Scientist: The target is a nucleotidyltransferase domain-containing protein from Bacteroidota.

Target sequence: MLIRPKDREKLIELISANIPEPVEVWAYGSRVNGAAHEASDIDLVIRSKDLRPVDWKAFTTLQQQIKDSNIPVLVDIKDWALLPATFHTEIKKQYEVFFSTLHPSPTEISRTGNIR

Starting binder sequence: NEEEEEEEDISEEIMEILIFLLKARKKAKAFRKIFKRAKRDGDPEEIRELKRELQYLQQTINFISYLQYLLKKMQ

Predicted starting complex, target first:
Amino acid sequence: MLIRPKDREKLIELISANIPEPVEVWAYGSRVNGAAHEASDIDLVIRSKDLRPVDWKAFTTLQQQIKDSNIPVLVDIKDWALLPATFHTEIKKQYEVFFSTLHPSPTEISRTGNIR
Amino acid sequence: NEEEEEEEDISEEIMEILIFLLKARKKAKAFRKIFKRAKRDGDPEEIRELKRELQYLQQTINFISYLQYLLKKMQ
Repeated sequence: MLIRPKDREKLIELISANIPEPVEVWAYGSRVNGAAHEASDIDLVIRSKDLRPVDWKAFTTLQQQIKDSNIPVLVDIKDWALLPATFHTEIKKQYEVFFSTLHPSPTEISRTGNIR
Repeated sequence: NEEEEEEEDISEEIMEILIFLLKARKKAKAFRKIFKRAKRDGDPEEIRELKRELQYLQQTINFISYLQYLLKKMQ
């Protein structure tokens, strides 16, 4: 996906700081389908592990912090669980995983299956 | 009976919110097309104002989508 490294780092920082639960963030739209240029909008969607809405206060704080950031383009961030099925279908046609916290660390692997 | 009346009121509120969301999402789609044209051809001050209006509309749609979710959870 076409994005300035500084903007990517800032978005990951803001999302991670505000959304403590496990999520996978997808990018879609013009920056994924090859129609993008440097001034194109950034379209993101947050998908929690259980596909339920993330904490609303955290989400609104995130939206405000993105708006107040130095990112020079429009960032449109949505919650997957609050979108209609037609949006899900369209996003699934072409997306990229922007980042994920669904799997925190390999060192937290359960070992109980090998004892028996 | 009171539970029946309250459920009917909640259902009417949910339907009104759904209709509003449908209209708001359609408006946002049209507005993004206008914004895209303005970025290509428009005055920088016009672009800033359109961006501000679109950000407000996006925030409003997200808020109302959340309210609809909460109301459906109450049923």

Colleague: All structures and binding effects here are computed estimates, untested by experiment.

Scientist: Tyr69, in the binder's second helix, rests against target Pro53 and Leu82. Does p.Tyr69Trp leave binding intact?

Colleague: No, it severely impairs predicted binding. No reliable pose emerges, so the reason is a guess: the larger ring may not fit tyrosine's place.

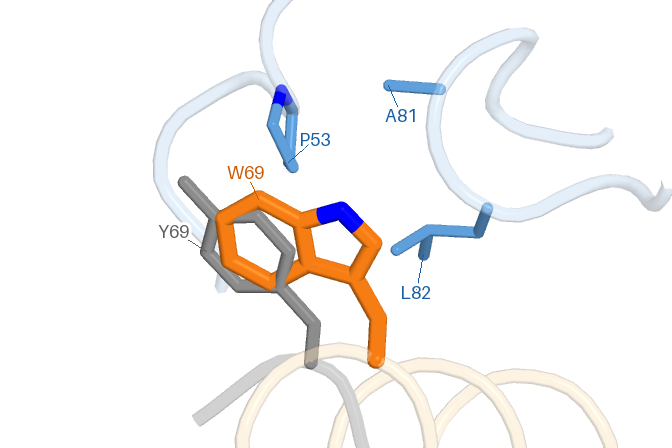
Close-up of p.Tyr69Trp with target Pro53, Ala81 and Leu82 (throughout, old side chains are gray, new ones orange and target residues blue). The close-ups each come from a single predicted structure, whose polar contacts are dashed; a bond that most other predictions lack is treated as absent in the text.

Scientist: Binder Asn62 touches target Trp56 and Phe59 and hydrogen-bonds to the Ile77 backbone, while binder Phe63 lies against that tryptophan. Characterise the effect of p.Asn62Ile/p.Phe63Thr/p.Tyr69Leu.

Colleague: Very unfavourable: predicted binding suffers and the placement becomes uncertain. Two rings and a hydrogen-bonding amide disappear together, so no single mutation can be blamed.

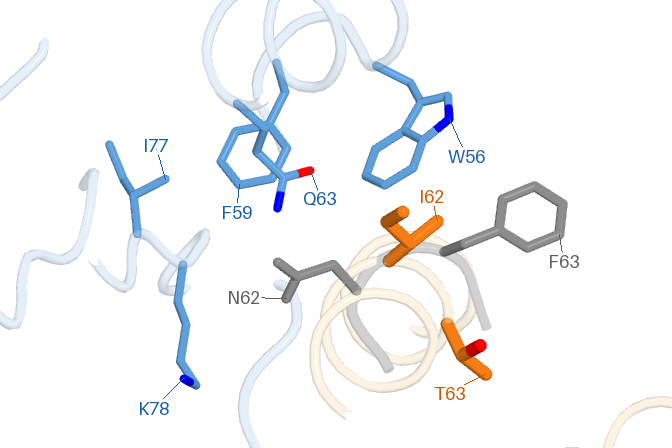
Close-up of p.Asn62Ile/p.Phe63Thr with target Trp56, Phe59 and Ile77.

Scientist: If p.Tyr69Val replaced the ring beside target Pro53 and Leu82, would you call the binder stronger or weaker?

Colleague: Much weaker, as modelled, with no dependable pose. Since larger and smaller replacements both lose, tyrosine's particular shape probably matters more than hydrophobicity alone.

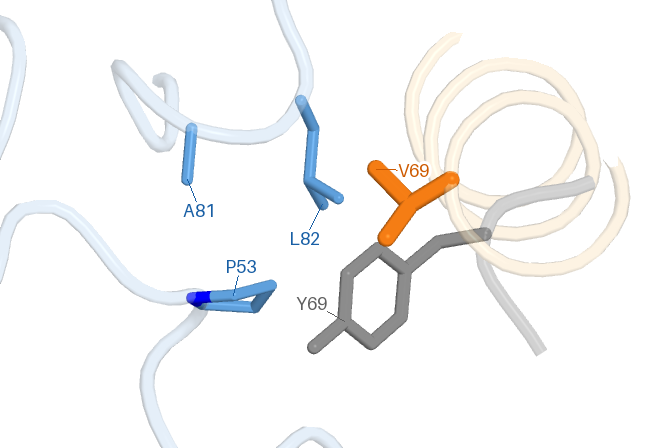
Close-up of p.Tyr69Val with target Pro53, Ala81 and Leu82.

Scientist: Is binding enhanced by p.Phe63Met, at the binder's contact with target Trp56?

Colleague: No, it is predicted to be greatly diminished. Without a trustworthy pose the cause is unclear, though this sequence may depend on the contact between the two rings.

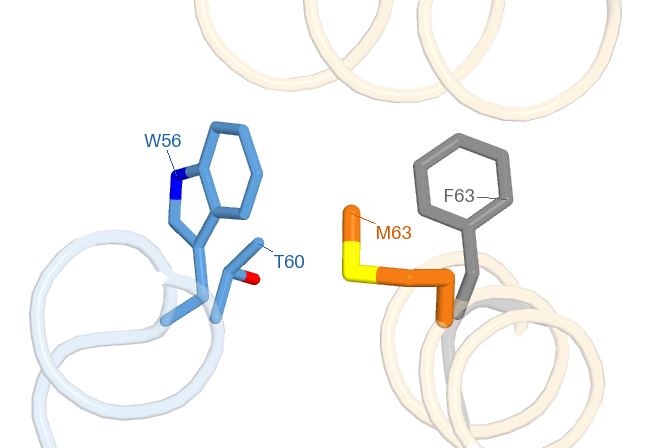
Close-up of p.Phe63Met with target Trp56 and Thr60.

Scientist: Arg25, in the binder's first helix, hydrogen-bonds to the target's Leu82 backbone and touches Pro84. Binder Tyr66 meets target Trp56 and Leu82, near binder Tyr69. Does p.Arg25Asn/p.Tyr66Trp/p.Tyr69Leu strengthen the hold?

Colleague: No, predicted binding gets far weaker, with no settled pose. Losing Tyr69 might suffice, so this says little about the other two positions.

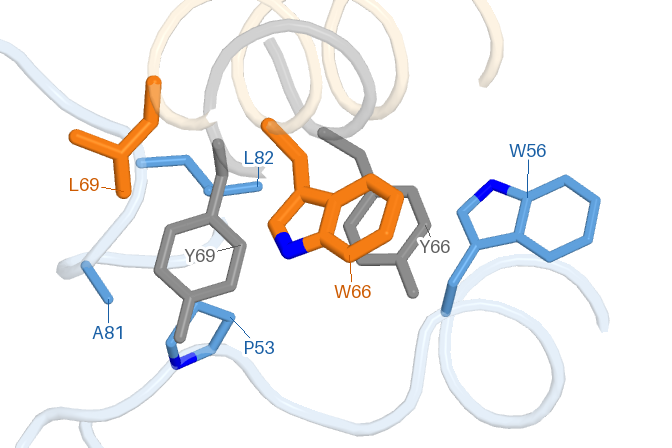
Close-up of p.Tyr66Trp/p.Tyr69Leu with target Pro53, Trp56 and Leu82.

Scientist: Ala28, also in the first helix, makes no lasting target contact. Does p.Ala28Lys confer improved recognition?

Colleague: Yes, predicted recognition improves greatly, and this becomes the parent sequence. Lysine forms a salt bridge with target Asp76, despite the like charge of target Lys78 nearby. Binder Arg32 gives up its bridges to target Asp43 and Asp76, while binder Lys39 and Lys51 gain hydrogen bonds to the target backbone. A well-placed positive charge probably steadies the whole interface.

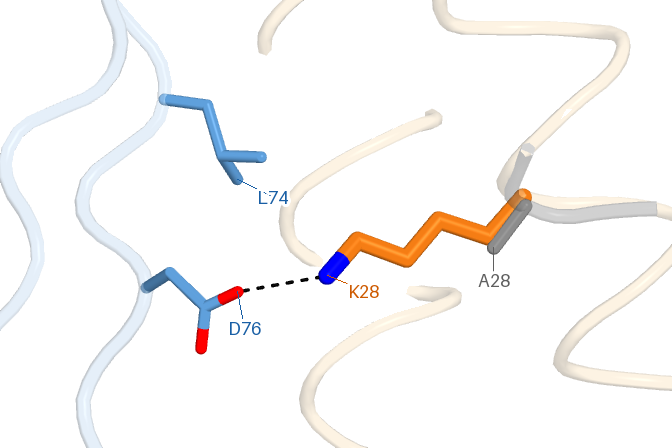
Close-up of p.Ala28Lys with target Leu74 and Asp76.

Scientist: In the binder, Tyr56 grazes target Lys67, Gln58 hydrogen-bonds to target Asp76, and Phe63 meets target Trp56. Does p.Tyr56Gly/p.Gln58Asn/p.Phe63Lys leave binding intact?

Colleague: Yes, essentially untouched in the prediction, and the parent sequence stays. Asn58 touches target Asp76 without the hydrogen bond, and Lys63 still lies against the tryptophan, presumably through its hydrocarbon stretch. So a ring at 63 is dispensable in this background.

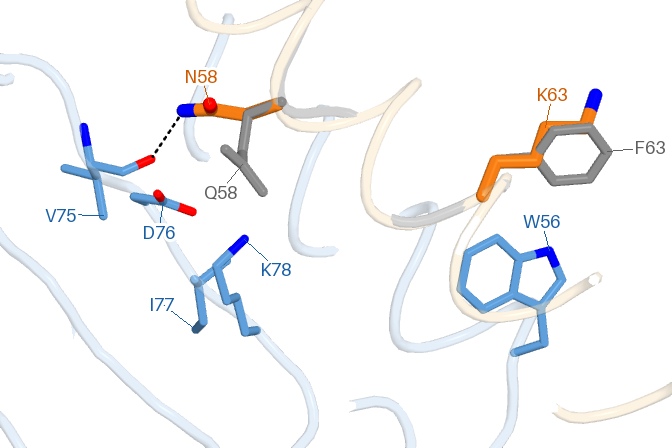
Close-up of p.Gln58Asn/p.Phe63Lys with target Trp56 and Asp76.

Scientist: Binder Gln55 touches target Lys67, Leu74 and Val75, and binder Gln59 touches target Gln63. They hydrogen-bond to the Val75 and Gln63 backbones, respectively. How would you characterise p.Gln55Phe/p.Gln59Glu/p.Tyr69Arg, which also replaces the ring by target Pro53?

Colleague: Very unfavourable for predicted binding, with no credible pose. Phenylalanine cannot supply glutamine's hydrogen bond, but losing Tyr69 is an equally plausible cause.

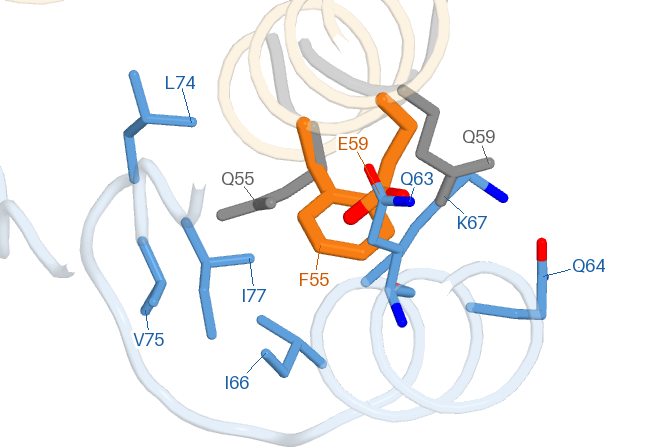
Close-up of p.Gln55Phe/p.Gln59Glu with target Gln63, Lys67, Leu74 and Val75.

Scientist: Binder Lys28 and Gln58 both engage target Asp76. Binder Asn62 now touches target Phe59 and hydrogen-bonds to Gln63 and the Ile77 backbone. Would p.Lys28Arg/p.Gln58Met/p.Asn62Thr make a stronger or weaker binder?

Colleague: Far weaker, by prediction. Arg28 misses the salt bridge yet stays near target Lys78, Met58 offers only packing, and Thr62 loses the backbone bond. The combined loss of polar contacts probably explains it.

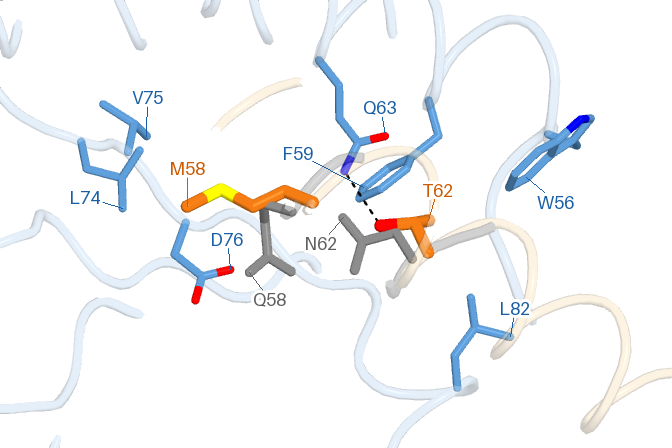
Close-up of p.Gln58Met/p.Asn62Thr with target Phe59, Gln63, Leu74 and Asp76.

Scientist: Is binding enhanced by p.Gln59Ile/p.Asn62Met/p.Phe63Leu, where the first two residues hydrogen-bond to target Gln63 and the third meets target Trp56?

Colleague: No, modelled binding is sharply diminished. All three still pack, with Met62 against target Phe59, Thr60 and Leu82, but the hydrogen bonds from 59 and 62 vanish. Packing apparently cannot compensate, though the individual effects are entangled.

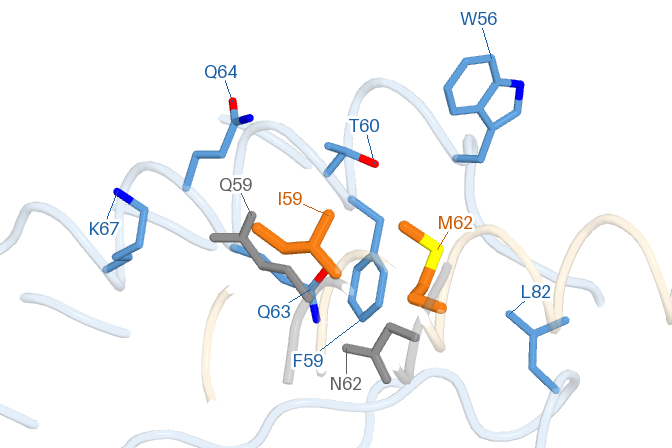
Close-up of p.Gln59Ile/p.Asn62Met with target Phe59, Thr60, Gln63 and Leu82.

Scientist: Lys51, in the binder's second helix, hydrogen-bonds to the target backbone at Ile66, Ser69 and Ile71 and touches Val73. Does p.Lys51His strengthen the hold?

Colleague: No, predicted binding gets weaker. Histidine bonds to the target backbone at Ile71 and Val73 but misses Ile66 and Ser69. Lysine's long, charged arm likely suits the carbonyls where this target helix turns into a loop.

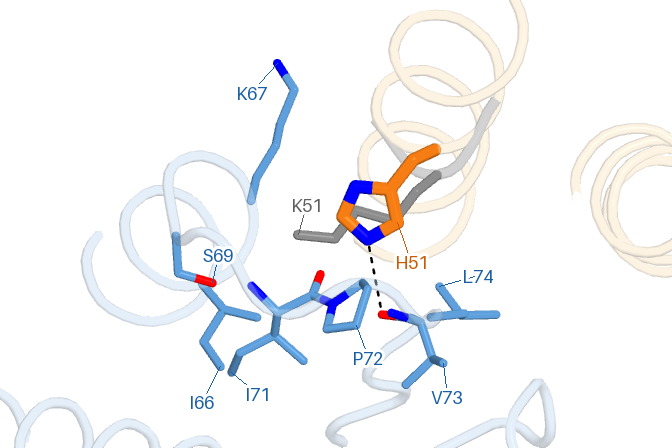
Close-up of p.Lys51His with target Ile66, Ser69, Ile71 and Val73.

Scientist: Does p.Lys51Thr, at those same backbone contacts, improve recognition?

Colleague: No, predicted recognition worsens. Threonine touches target Pro72 and Val73 but makes none of those hydrogen bonds, again suggesting that reach and charge matter.

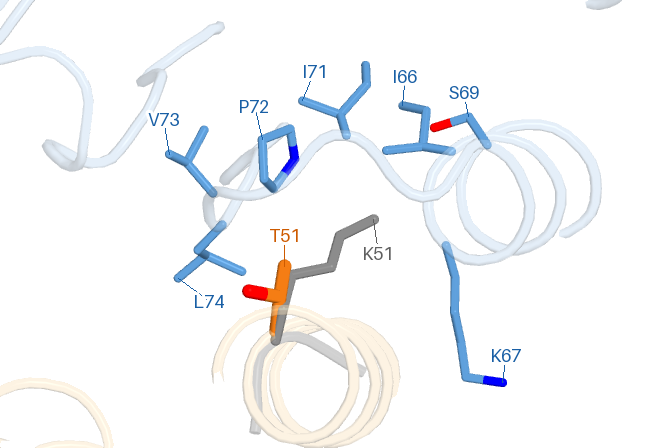
Close-up of p.Lys51Thr with target Ile66, Ser69, Ile71, Pro72 and Val73.

Scientist: Does p.Gln59Ile alone, replacing the residue bonded to the target's Gln63 backbone, leave binding intact?

Colleague: Yes, predicted binding is essentially untouched, and the mutation is not kept. Isoleucine lies along target Gln63, Gln64 and Lys67, and that broader packing may offset the lost bond.

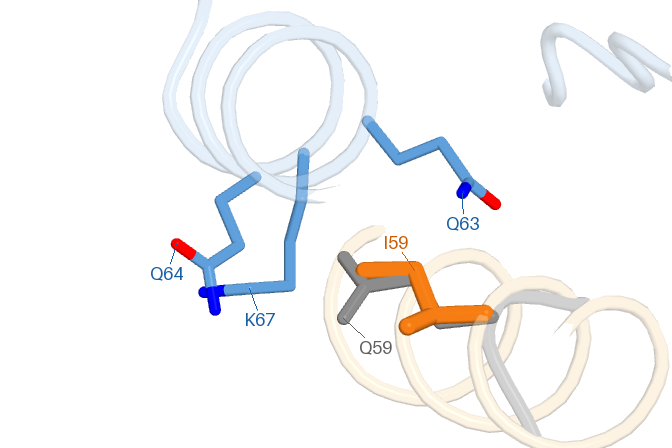
Close-up of p.Gln59Ile with target Gln63, Gln64 and Lys67.

Scientist: Characterise p.Gln58Asn alone, which shortens the amide bonded to target Asp76.

Colleague: Neutral: predicted binding is about the same, so the parent sequence stands. Asparagine keeps the contact without the hydrogen bond, which seems expendable, perhaps because binder Lys28 already pairs with that aspartate.

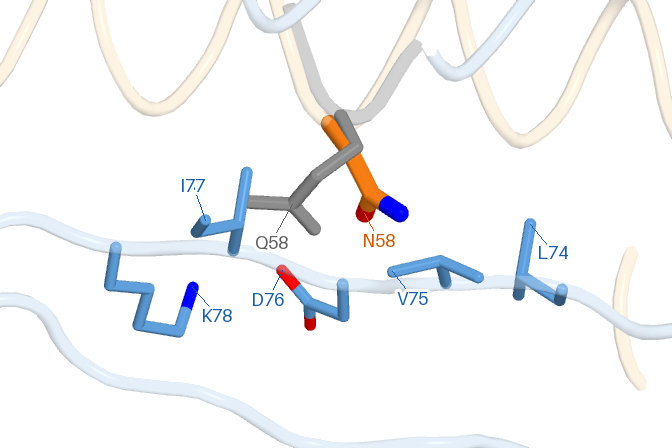
Close-up of p.Gln58Asn with target Val75, Asp76 and Ile77.

Scientist: If p.Asn62Phe replaced the amide bonded to target Gln63 and Ile77, would the binder be stronger or weaker?

Colleague: Weaker, as modelled. The ring packs against target Trp56, Phe59, Thr60 and Leu82 but forfeits both bonds. Despite its hydrophobic surroundings, this position seems to need a small side chain that can bond to the backbone.

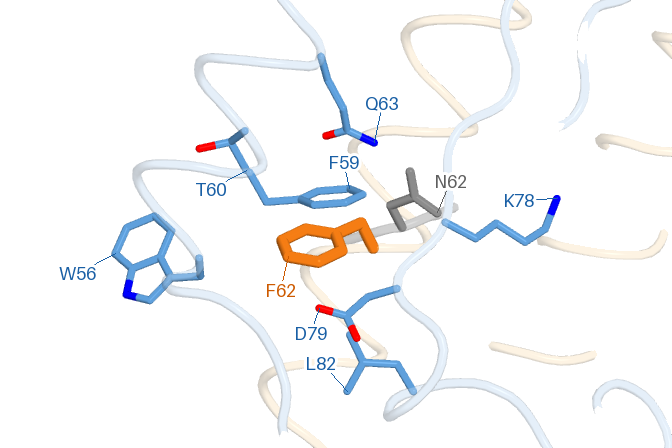
Close-up of p.Asn62Phe with target Trp56, Phe59, Thr60 and Leu82.

Scientist: Binder Lys28 pairs with target Asp76, while binder Lys51 and Gln55 bond to the target backbone. Is binding enhanced by p.Lys28Arg/p.Lys51Val/p.Gln55Phe?

Colleague: No, predicted binding is heavily diminished and the pose is uncertain. Neither valine nor phenylalanine has a side chain that can make those bonds, but the blame cannot be divided.

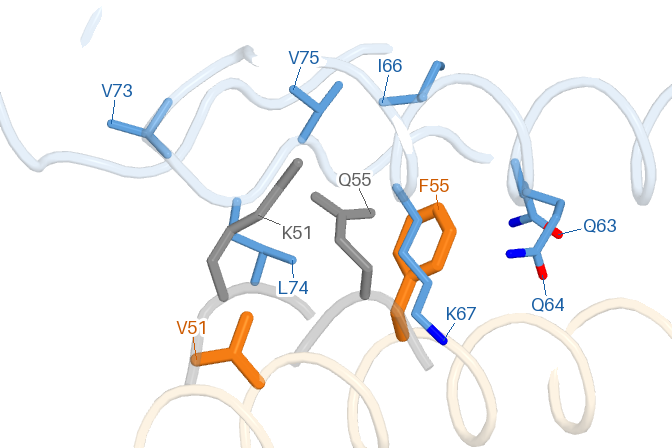
Close-up of p.Lys51Val/p.Gln55Phe with target Ile66, Lys67, Val73 and Val75.

Scientist: Binder Ser65 only brushes target Leu82, while binder Gln58 and Gln59 bond to target Asp76 and Gln63. Does p.Gln58Asn/p.Gln59Ile/p.Ser65Leu strengthen the hold?

Colleague: Yes, it strengthens predicted binding and becomes the parent sequence. Asn58 now bonds to the target's Val75 backbone, Ile59 covers target Gln63, Gln64 and Lys67, and Leu65 just skims target Leu82 and Leu83. The first two mutations are each neutral alone and the third never appears alone, so the gain could come from leucine or from the combination.

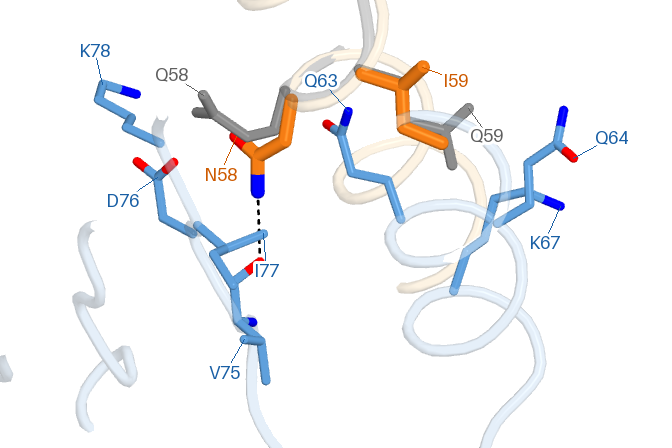
Close-up of p.Gln58Asn/p.Gln59Ile with target Gln63, Gln64, Lys67, Val75 and Asp76.

Scientist: Does p.Lys28Leu, replacing the salt-bridge partner of target Asp76, confer improved recognition?

Colleague: No, predicted recognition worsens. Leucine finds no stable contact, and binder Asn58 loses its hold on target Val75 and Asp76. Binder Arg25 takes over the salt bridge, but apparently substitutes imperfectly.

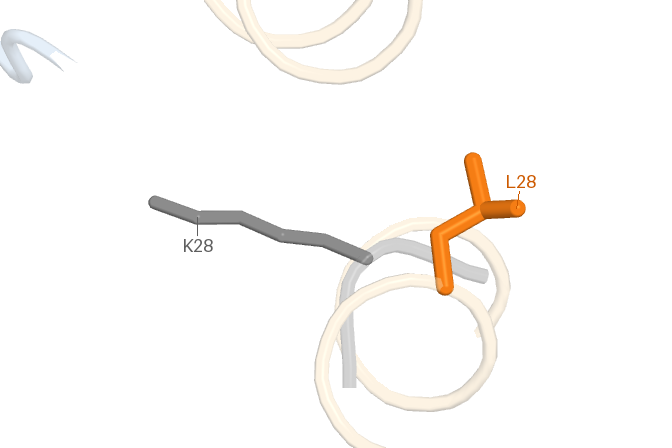
Close-up of p.Lys28Leu, with no target residues drawn.

Scientist: Which design comes out best overall?

Colleague: The one carrying p.Ala28Lys/p.Gln58Asn/p.Gln59Ile/p.Ser65Leu, which has a confidently modelled interface and is predicted to bind far better than the start.

Final binder sequence: NEEEEEEEDISEEIMEILIFLLKARKKKKAFRKIFKRAKRDGDPEEIRELKRELQYLNITINFILYLQYLLKKMQ

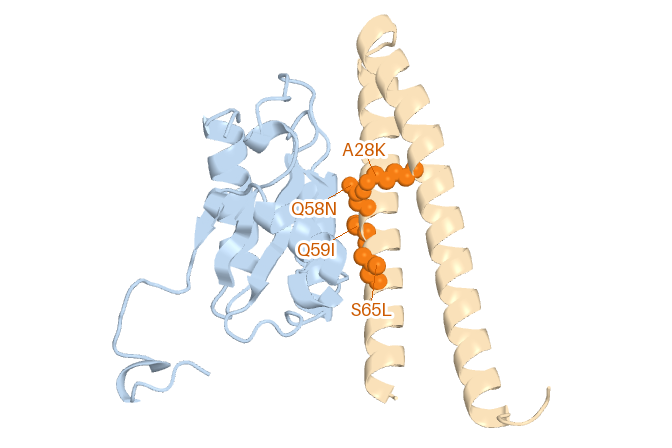
The final complex, with the target pale blue, the binder pale orange and side chains that differ from the start as orange spheres.

Scientist: What does this target want from a binder?

Colleague: The predictions favour lysine at binder position 28, paired with target Asp76. They also favour side chains that hydrogen-bond to the target backbone: Lys51 to Ile71, Asn62 to Ile77 and, less certainly, Gln55 to Val75. Binder Tyr69 suits target Pro53 and Leu82. Binder Tyr66 and Phe63 cover target Trp56, although Tyr66 is never varied alone and position 63 tolerates lysine in one background. Asn58, Ile59 and Leu65 are favoured as a set.

The predictions argue against replacing Tyr69, shortening Lys51, removing the charge at 28, or trading Asn62's hydrogen bonds for hydrophobic bulk.